Student: What are the sequences?

Tutor: The target is the molybdopterin synthase sulfur carrier subunit from Acidobacteriota: MNRQIQVKVLFFGATAEITKTREIDIEIPANMKAGELLNQITCKFPSLKNYSLLMAVNQEYANAEKILEDRDEIAIFTPVSGG

The starting binder is a nanobody: EVQLAESGGGLVEPGGSLRLSCAASGRTYKIYEMGWGRQAPGKQRELVATIYYIGITQYVDSVKGRFTISRDNAKNTVYLQMNSLKPEDTAVYYCNADSSGSGGEIYESWGQGTQVTVSS

Backbone model:
Amino acid sequence: MNRQIQVKVLFFGATAEITKTREIDIEIPANMKAGELLNQITCKFPSLKNYSLLMAVNQEYANAEKILEDRDEIAIFTPVSGG
Amino acid sequence: EVQLAESGGGLVEPGGSLRLSCAASGRTYKIYEMGWGRQAPGKQRELVATIYYIGITQYVDSVKGRFTISRDNAKNTVYLQMNSLKPEDTAVYYCNADSSGSGGEIYESWGQGTQVTVSS
Repeated sequence: MNRQIQVKVLFFGATAEITKTREIDIEIPANMKAGELLNQITCKFPSLKNYSLLMAVNQEYANAEKILEDRDEIAIFTPVSGG
Repeated sequence: EVQLAESGGGLVEPGGSLRLSCAASGRTYKIYEMGWGRQAPGKQRELVATIYYIGITQYVDSVKGRFTISRDNAKNTVYLQMNSLKPEDTAVYYCNADSSGSGGEIYESWGQGTQVTVSS
């Protein structure tokens, strides 16, 4: 039986425009990786797949291997690229 | 609607420094990010640096290590410290802000711009 945890996902710039929200609360299985959460989010909001996405967990940049914990805040945004 | 006022531009020699300021004013909205874009002659405006309300910052590669964005939360003011300036940094620098309206609408605002010229 998988234990569920609750996390908050934050959106900025293009990701906020696509999702039409600044944040959502979701339940996920314990020990889910940030990359797995990102896949779940892009399935729900398919237009996000058109972008290169970056993540931060609890105000620190994170990669796909970051293990999520209960009440984590995950920010999803696009790079500020010059070209 | 948020109004943005930039200051701090000017003429500086290569290797010099400038500090840009941008104050946000107008009707009260939640500001989720503030930042700086720039537009050189004949080019499209490009974002240069962004600071999110959660404290995360981003920079384009060409300014990393030379520019620092910071925010005074009490004043809704953002700063861009520009060090080791190069002629290719010459552009009009525009402040921007991403905010929400009362109905949850997402608004993007841009200032009038301040000229930065790096030349010997």

Student: Where do they meet?

Tutor: The binder's CDR2 covers target strand residues Phe12, Ala56 and Phe77, plus loops around Tyr61 and Val80. CDR1 and CDR3 meet target Arg22. Numbering is sequential along each chain, not by an antibody scheme. All structures and binding changes here are computed, with no confirmation by measurement. Each mutant is built on and compared with the reference, the best design so far.

Student: What does Q58F do? In CDR2, Gln58 lies against target Phe77, Pro79 and Val80 and hydrogen-bonds to the backbone of Thr78 and Val80.

Tutor: Predicted binding is sharply reduced, and no reliable complex emerges. A phenyl ring cannot make those hydrogen bonds and may be too bulky here.

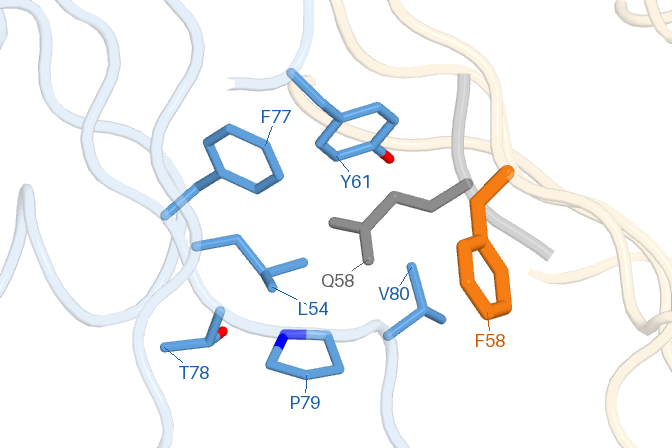
Q58F near target Phe77, Pro79 and Val80, with the old side chain gray, the new one orange and target residues blue. Throughout, dashed lines are the polar contacts of just the one model drawn; some don't hold up in repeat predictions, and the text doesn't count them.

Student: And Q58W with Y32D and S99E? Tyr32 in CDR1 rests on target Arg22, and the backbone of Ser99 in CDR3 hydrogen-bonds to it.

Tutor: Predicted binding is greatly reduced, with no dependable pose. Another large ring at 58 is a suspect, though the swaps cannot be separated.

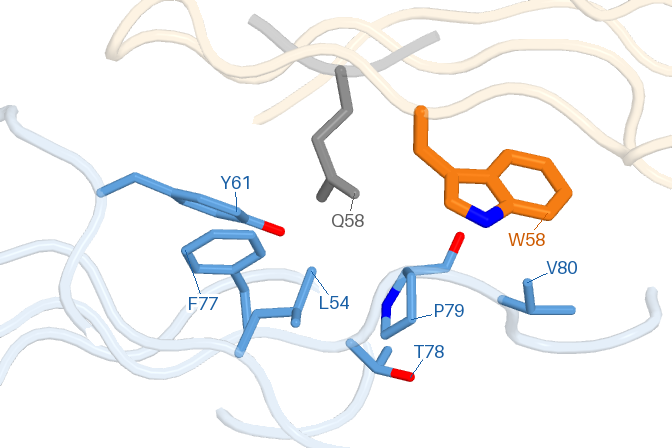
Q58W near target Phe77, Pro79 and Val80.

Student: What about T50S and I56V in CDR2? Thr50 grazes target Val80, while Ile56 nestles among target Ala56, Gln59, Glu60, Tyr61 and Phe77.

Tutor: The pair leaves predicted binding much reduced and the placement uncertain. Each swap removes a methyl group, perhaps loosening a close fit.

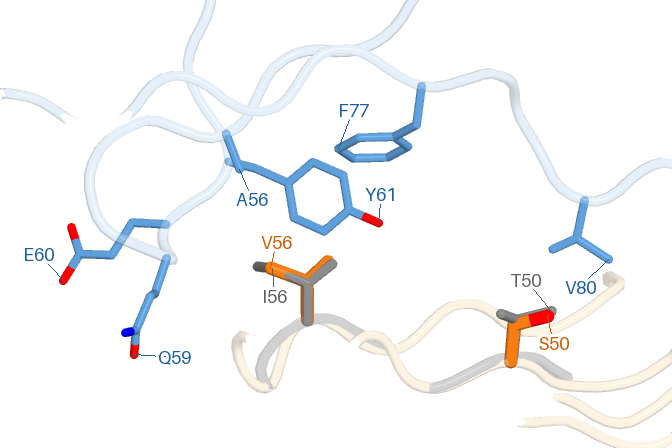
I56V and T50S with target Ala56, Tyr61, Phe77 and Val80.

Student: What of Y59Q in CDR2 and E108D in CDR3? Neither old residue touches the target steadily.

Tutor: Predicted binding is improved, and this mutant becomes the reference. The new residues make no steady contact either, and binder Ile106 loses target Ala16, so the contacts do not explain the gain.

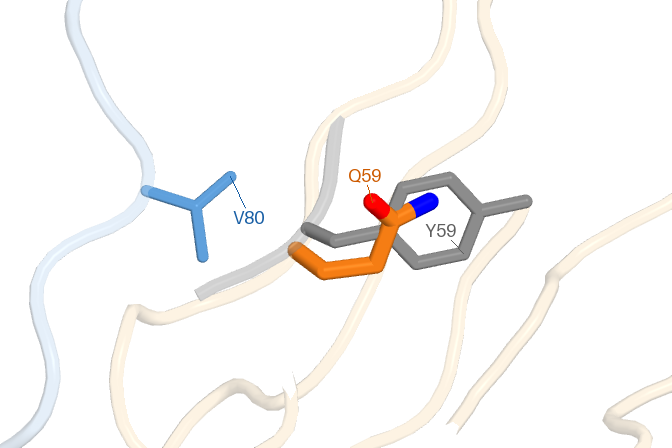
Y59Q with target Val80.

Student: How do Y53V, I54F and I56R fare? Tyr53 and Ile54 in CDR2 both lean on target Phe12, and Ile56 fills its niche by target Tyr61.

Tutor: They leave predicted binding heavily reduced, without a credible pose. Arginine would bring charge into a largely nonpolar niche, but the other swaps could also contribute.

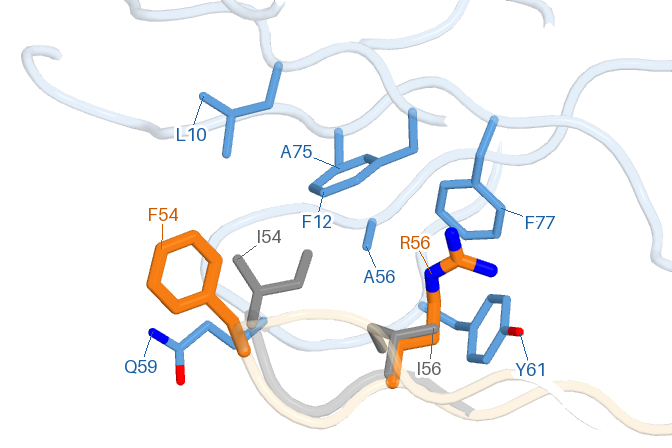
I56R and I54F laid onto the earlier design's pose, with target Phe12, Tyr61 and Phe77.

Student: And I56L, Q58D and S100P? The first two positions share target Phe77, and Ser100 in CDR3 now only brushes target Arg22.

Tutor: Predicted binding is far reduced, and the binder finds no clear position. Leucine branches differently, aspartate shortens the reach and proline constrains the loop; this mutant cannot say which matters.

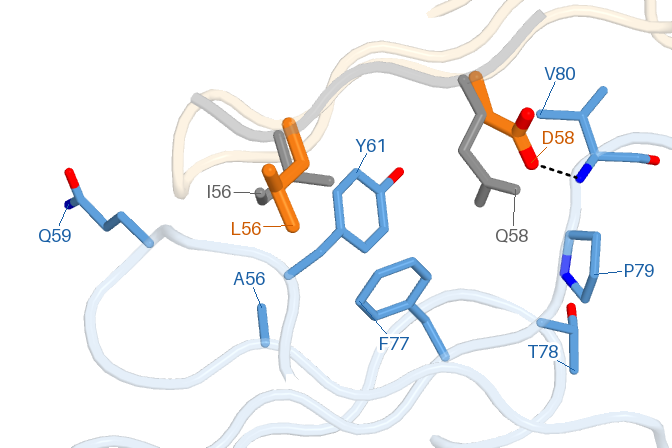
I56L and Q58D with target Tyr61, Phe77 and Val80.

Student: What does T50G do alone? In this reference, Thr50 sits against target Val80.

Tutor: Predicted binding is steeply reduced, with no trustworthy complex. Glycine removes the side chain meeting the valine and may also loosen the binder's own strand.

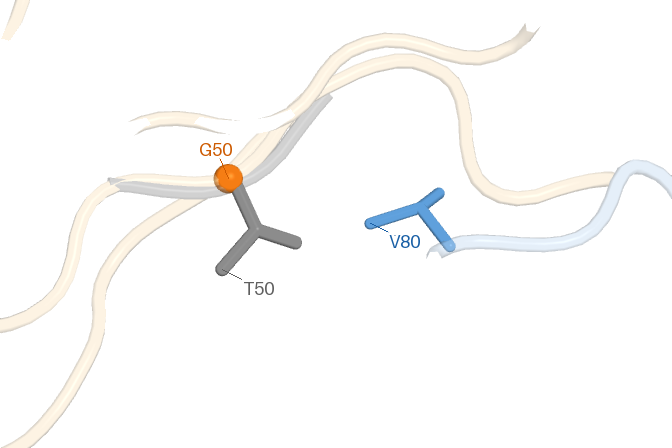
T50G beside target Val80.

Student: And I54A, where the isoleucine rests on target Phe12?

Tutor: That alone leaves predicted binding greatly reduced and the pose unresolved. Alanine is probably too small to cover the ring, suggesting that nonpolar bulk matters here.

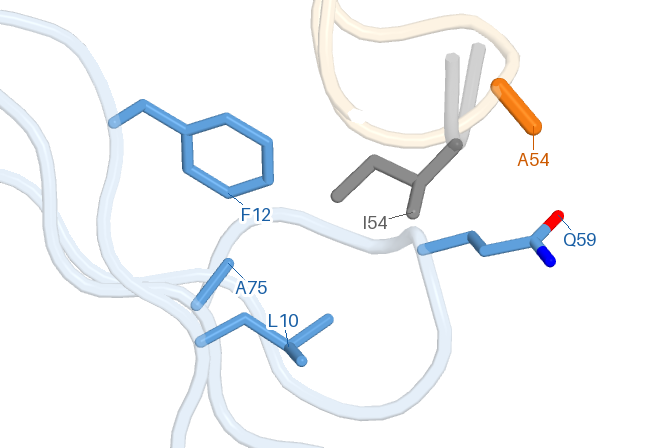
I54A near target Leu10, Phe12, Gln59 and Ala75.

Student: What about I56F with Q58H? The old residues span the target from Tyr61 across Phe77 to Val80.

Tutor: Predicted binding is sharply reduced, and no convincing arrangement appears. Rigid rings may crowd these neighboring positions, although neither swap is isolated.

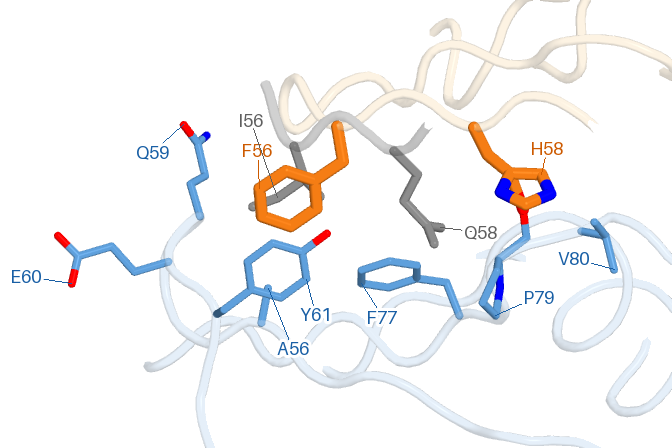
I56F and Q58H with target Tyr61, Phe77 and Val80.

Student: And T50W with I56M, changing the contacts with target Val80 and the Tyr61 niche?

Tutor: Again predicted binding is much reduced, with the pose in doubt. Tryptophan may overfill threonine's space, and flexible methionine may not reproduce isoleucine's compact shape.

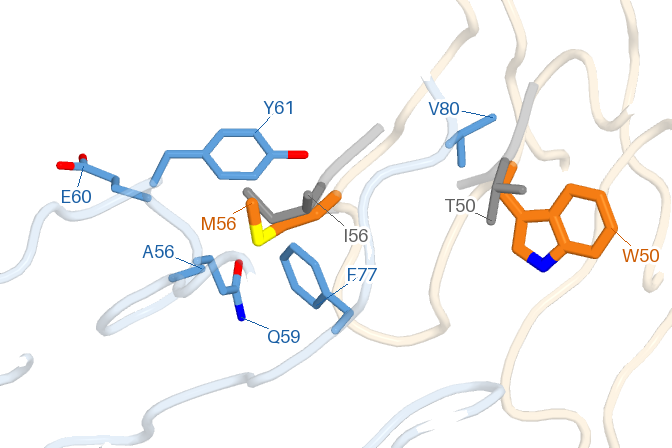
I56M and T50W with target Ala56, Tyr61, Phe77 and Val80.

Student: How about K30R, Y53F and I106P? Lys30 in CDR1 has no steady partner, Tyr53 meets target Phe12, and Ile106 in CDR3 lies on target Arg22.

Tutor: Predicted binding is strongly reduced. Binder Arg30 still lacks a partner and Phe53 keeps the ring contact, but Pro106 scarcely reaches target Arg22. That weakened contact or a distorted CDR3 is a plausible cause, though unproven.

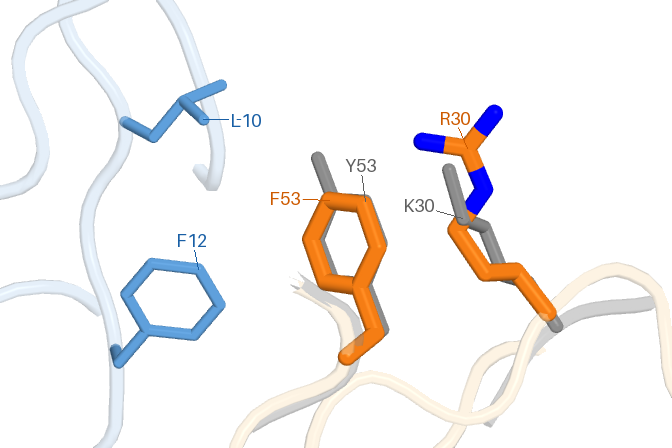
Y53F and K30R with target Leu10 and Phe12.

Student: What happens with T50R and Y53D, whose old residues touch target Val80 and Phe12, respectively?

Tutor: Predicted binding is reduced. Arg50 keeps target Val80 and hydrogen-bonds to the target's Thr78 backbone. Asp53 hardly touches target Phe12, but binder Tyr32 reaches it, and binder Asp98 bonds to the target's Gly13 backbone. Meanwhile, binder Gln58 loses target Pro79 and its bond to Val80, and binder Val60 loses target Ser81. The long arginine may be displacing its neighbors.

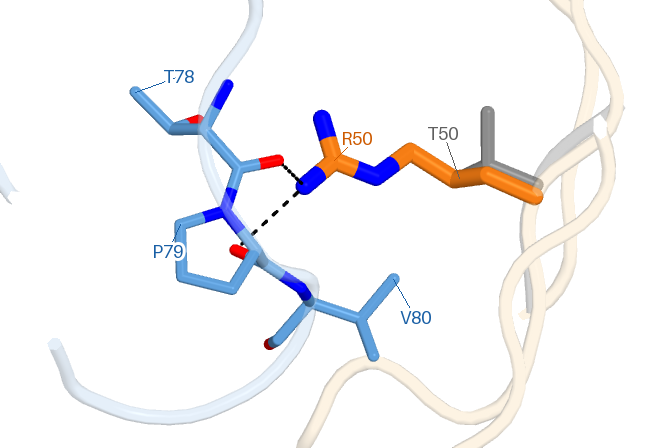
T50R near target Thr78, Pro79 and Val80.

Student: And T28N, Y52P and S99A? Thr28 in CDR1 has no steady contact, Tyr52 in CDR2 bridges target Phe12 and Phe77, and Ser99 bonds to target Arg22 through its backbone.

Tutor: Predicted binding is greatly reduced, leaving no reliable pose. Proline could bend CDR2 away from both rings, but it is not tested alone.

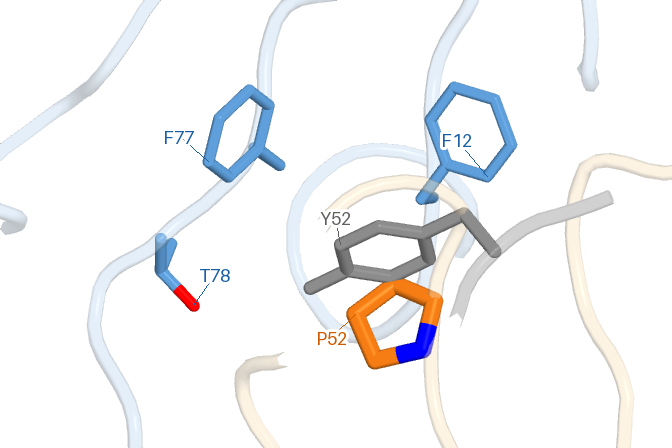
Y52P near target Phe12, Phe77 and Thr78.

Student: What about E33I, Y52I and I54S? Glu33 in CDR1 skims target Phe12 and Gly13, and the other two press on Phe12.

Tutor: Together they leave predicted binding far reduced and the complex undefined. Small, polar serine probably shares alanine's shortcoming at 54, though all three swaps alter the same patch.

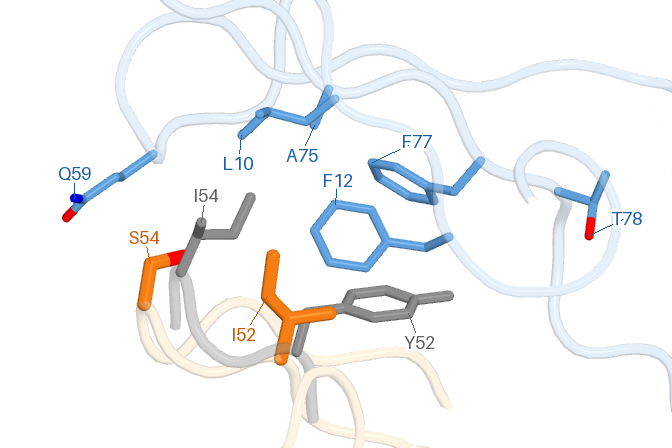
Y52I and I54S laid onto the earlier design's pose, with target Phe12 and Phe77.

Student: What does T57V do? In CDR2, Thr57 hydrogen-bonds through its backbone to target Tyr61.

Tutor: Predicted binding is reduced. Val57 keeps that bond, and its side chain merely trades a hydroxyl for a methyl, so the contacts offer no explanation.

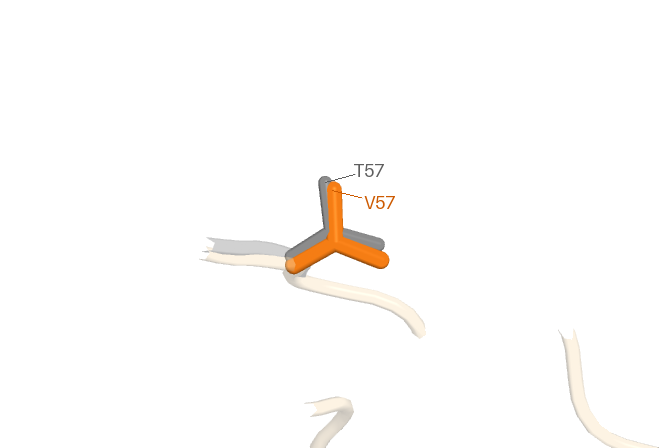
T57V, with no target residue close enough to be drawn.

Student: And Y53D alone, replacing the tyrosine on target Phe12?

Tutor: Predicted binding is essentially unchanged, so the reference stays. Asp53 only grazes the ring, but binder Tyr32, Asp98 and Ile106 gain target Phe12, the Gly13 backbone and Ala16, respectively, which may compensate. This points to T50R as the liability in the earlier pair.

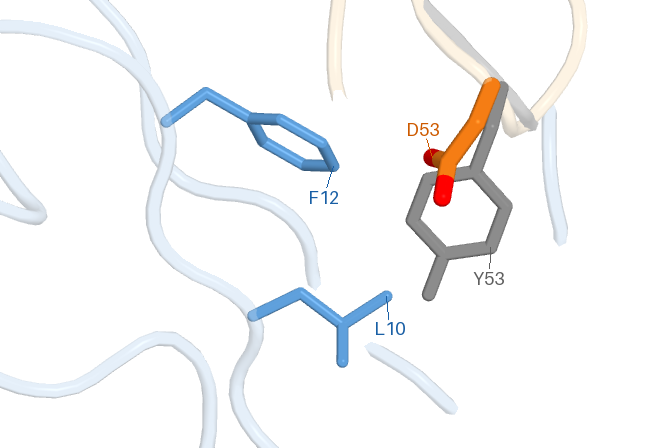
Y53D near target Leu10 and Phe12.

Student: What if Y52L joins Y53D and T57V? The old residues supply packing on target Phe12 and Phe77 and the backbone bond to Tyr61.

Tutor: Predicted binding is improved, and all three enter the reference. Leu52 touches both rings, Val57 keeps its bond, and Asp53 skims Phe12 while binder Tyr32 and Asp98 again gain target Phe12 and Gly13. Target Gln59 now meets binder Ile54 instead of Ile56. Neither Y53D nor T57V helps alone, so leucine may fit the rings better, or the swaps may work only together.

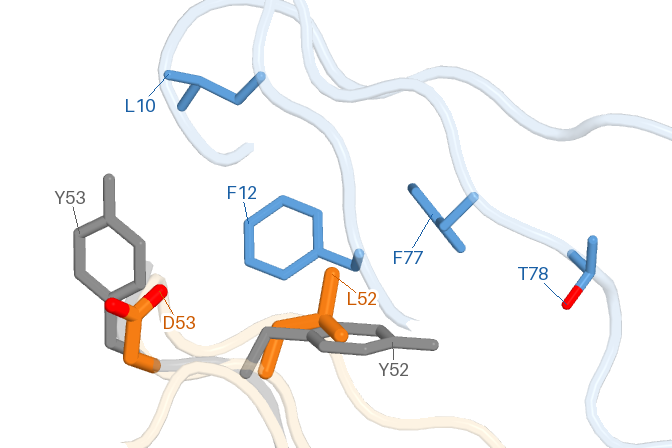
Y52L and Y53D with target Leu10, Phe12 and Phe77.

Student: What about Q58D by itself? Gln58 lies along target Phe77, Pro79 and Val80, bonding to the Thr78 and Val80 backbone.

Tutor: Here predicted binding is improved, giving a new reference. Asp58 retains only the bond to the target's Val80 backbone, and binder Ile56 regains target Gln59. A short carboxylate may accept that bond well while letting CDR2 settle. The earlier loss with Q58D may therefore reflect I56L, S100P or the different background.

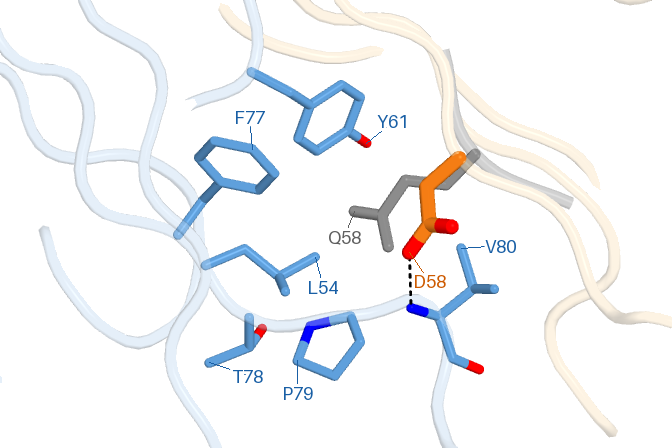
Q58D near target Phe77, Thr78, Pro79 and Val80.

Student: And L52I, where leucine lies across target Phe12 and Phe77?

Tutor: Predicted binding is drastically reduced, with no dependable pose. The two residues are isomers, so shape is the likely cause: isoleucine branches next to the backbone, whereas leucine and tyrosine branch farther out.

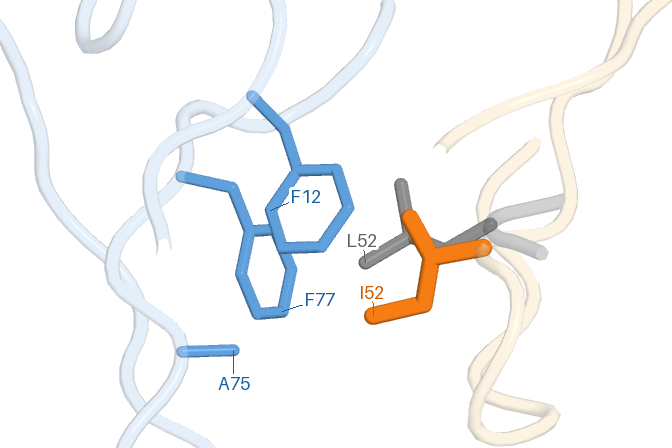
L52I near target Phe12, Ala75 and Phe77.

Student: Which design is best overall?

Tutor: The one carrying Y52L, Y53D, T57V, Q58D, Y59Q and E108D. Its predicted binding is greatly improved over the start, and its modelled interface is confident: EVQLAESGGGLVEPGGSLRLSCAASGRTYKIYEMGWGRQAPGKQRELVATILDIGIVDQVDSVKGRFTISRDNAKNTVYLQMNSLKPEDTAVYYCNADSSGSGGEIYDSWGQGTQVTVSS

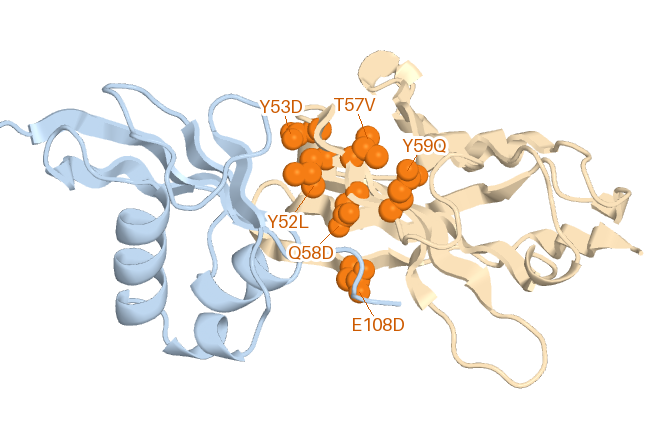
The whole final complex, with the target pale blue, the binder pale orange and side chains that differ from the start as orange spheres.

Student: What does this target want from a binder?

Tutor: The predictions favor closely fitted nonpolar side chains over target Phe12, Phe77 and the Tyr61 niche: leucine at binder position 52 and isoleucine at 54 and 56, although 56 is only varied alongside other swaps. Position 53 needs no ring, and 57 contributes through its backbone.

At target Val80, they favor binder Thr50, framework Leu47 and Val60 for packing, with a short hydrogen-bond acceptor, Asp58, facing the backbone. Target Arg22 is held by a salt bridge from binder Asp98, hydrogen bonds from Ser99 and Ser100, and packing from Tyr32 and Ile106.

They disfavor rings at 58, glycine or long side chains at 50, small residues at 54 and isoleucine at 52. Every mutant that introduces proline also fares poorly in the predictions, though always with other swaps present.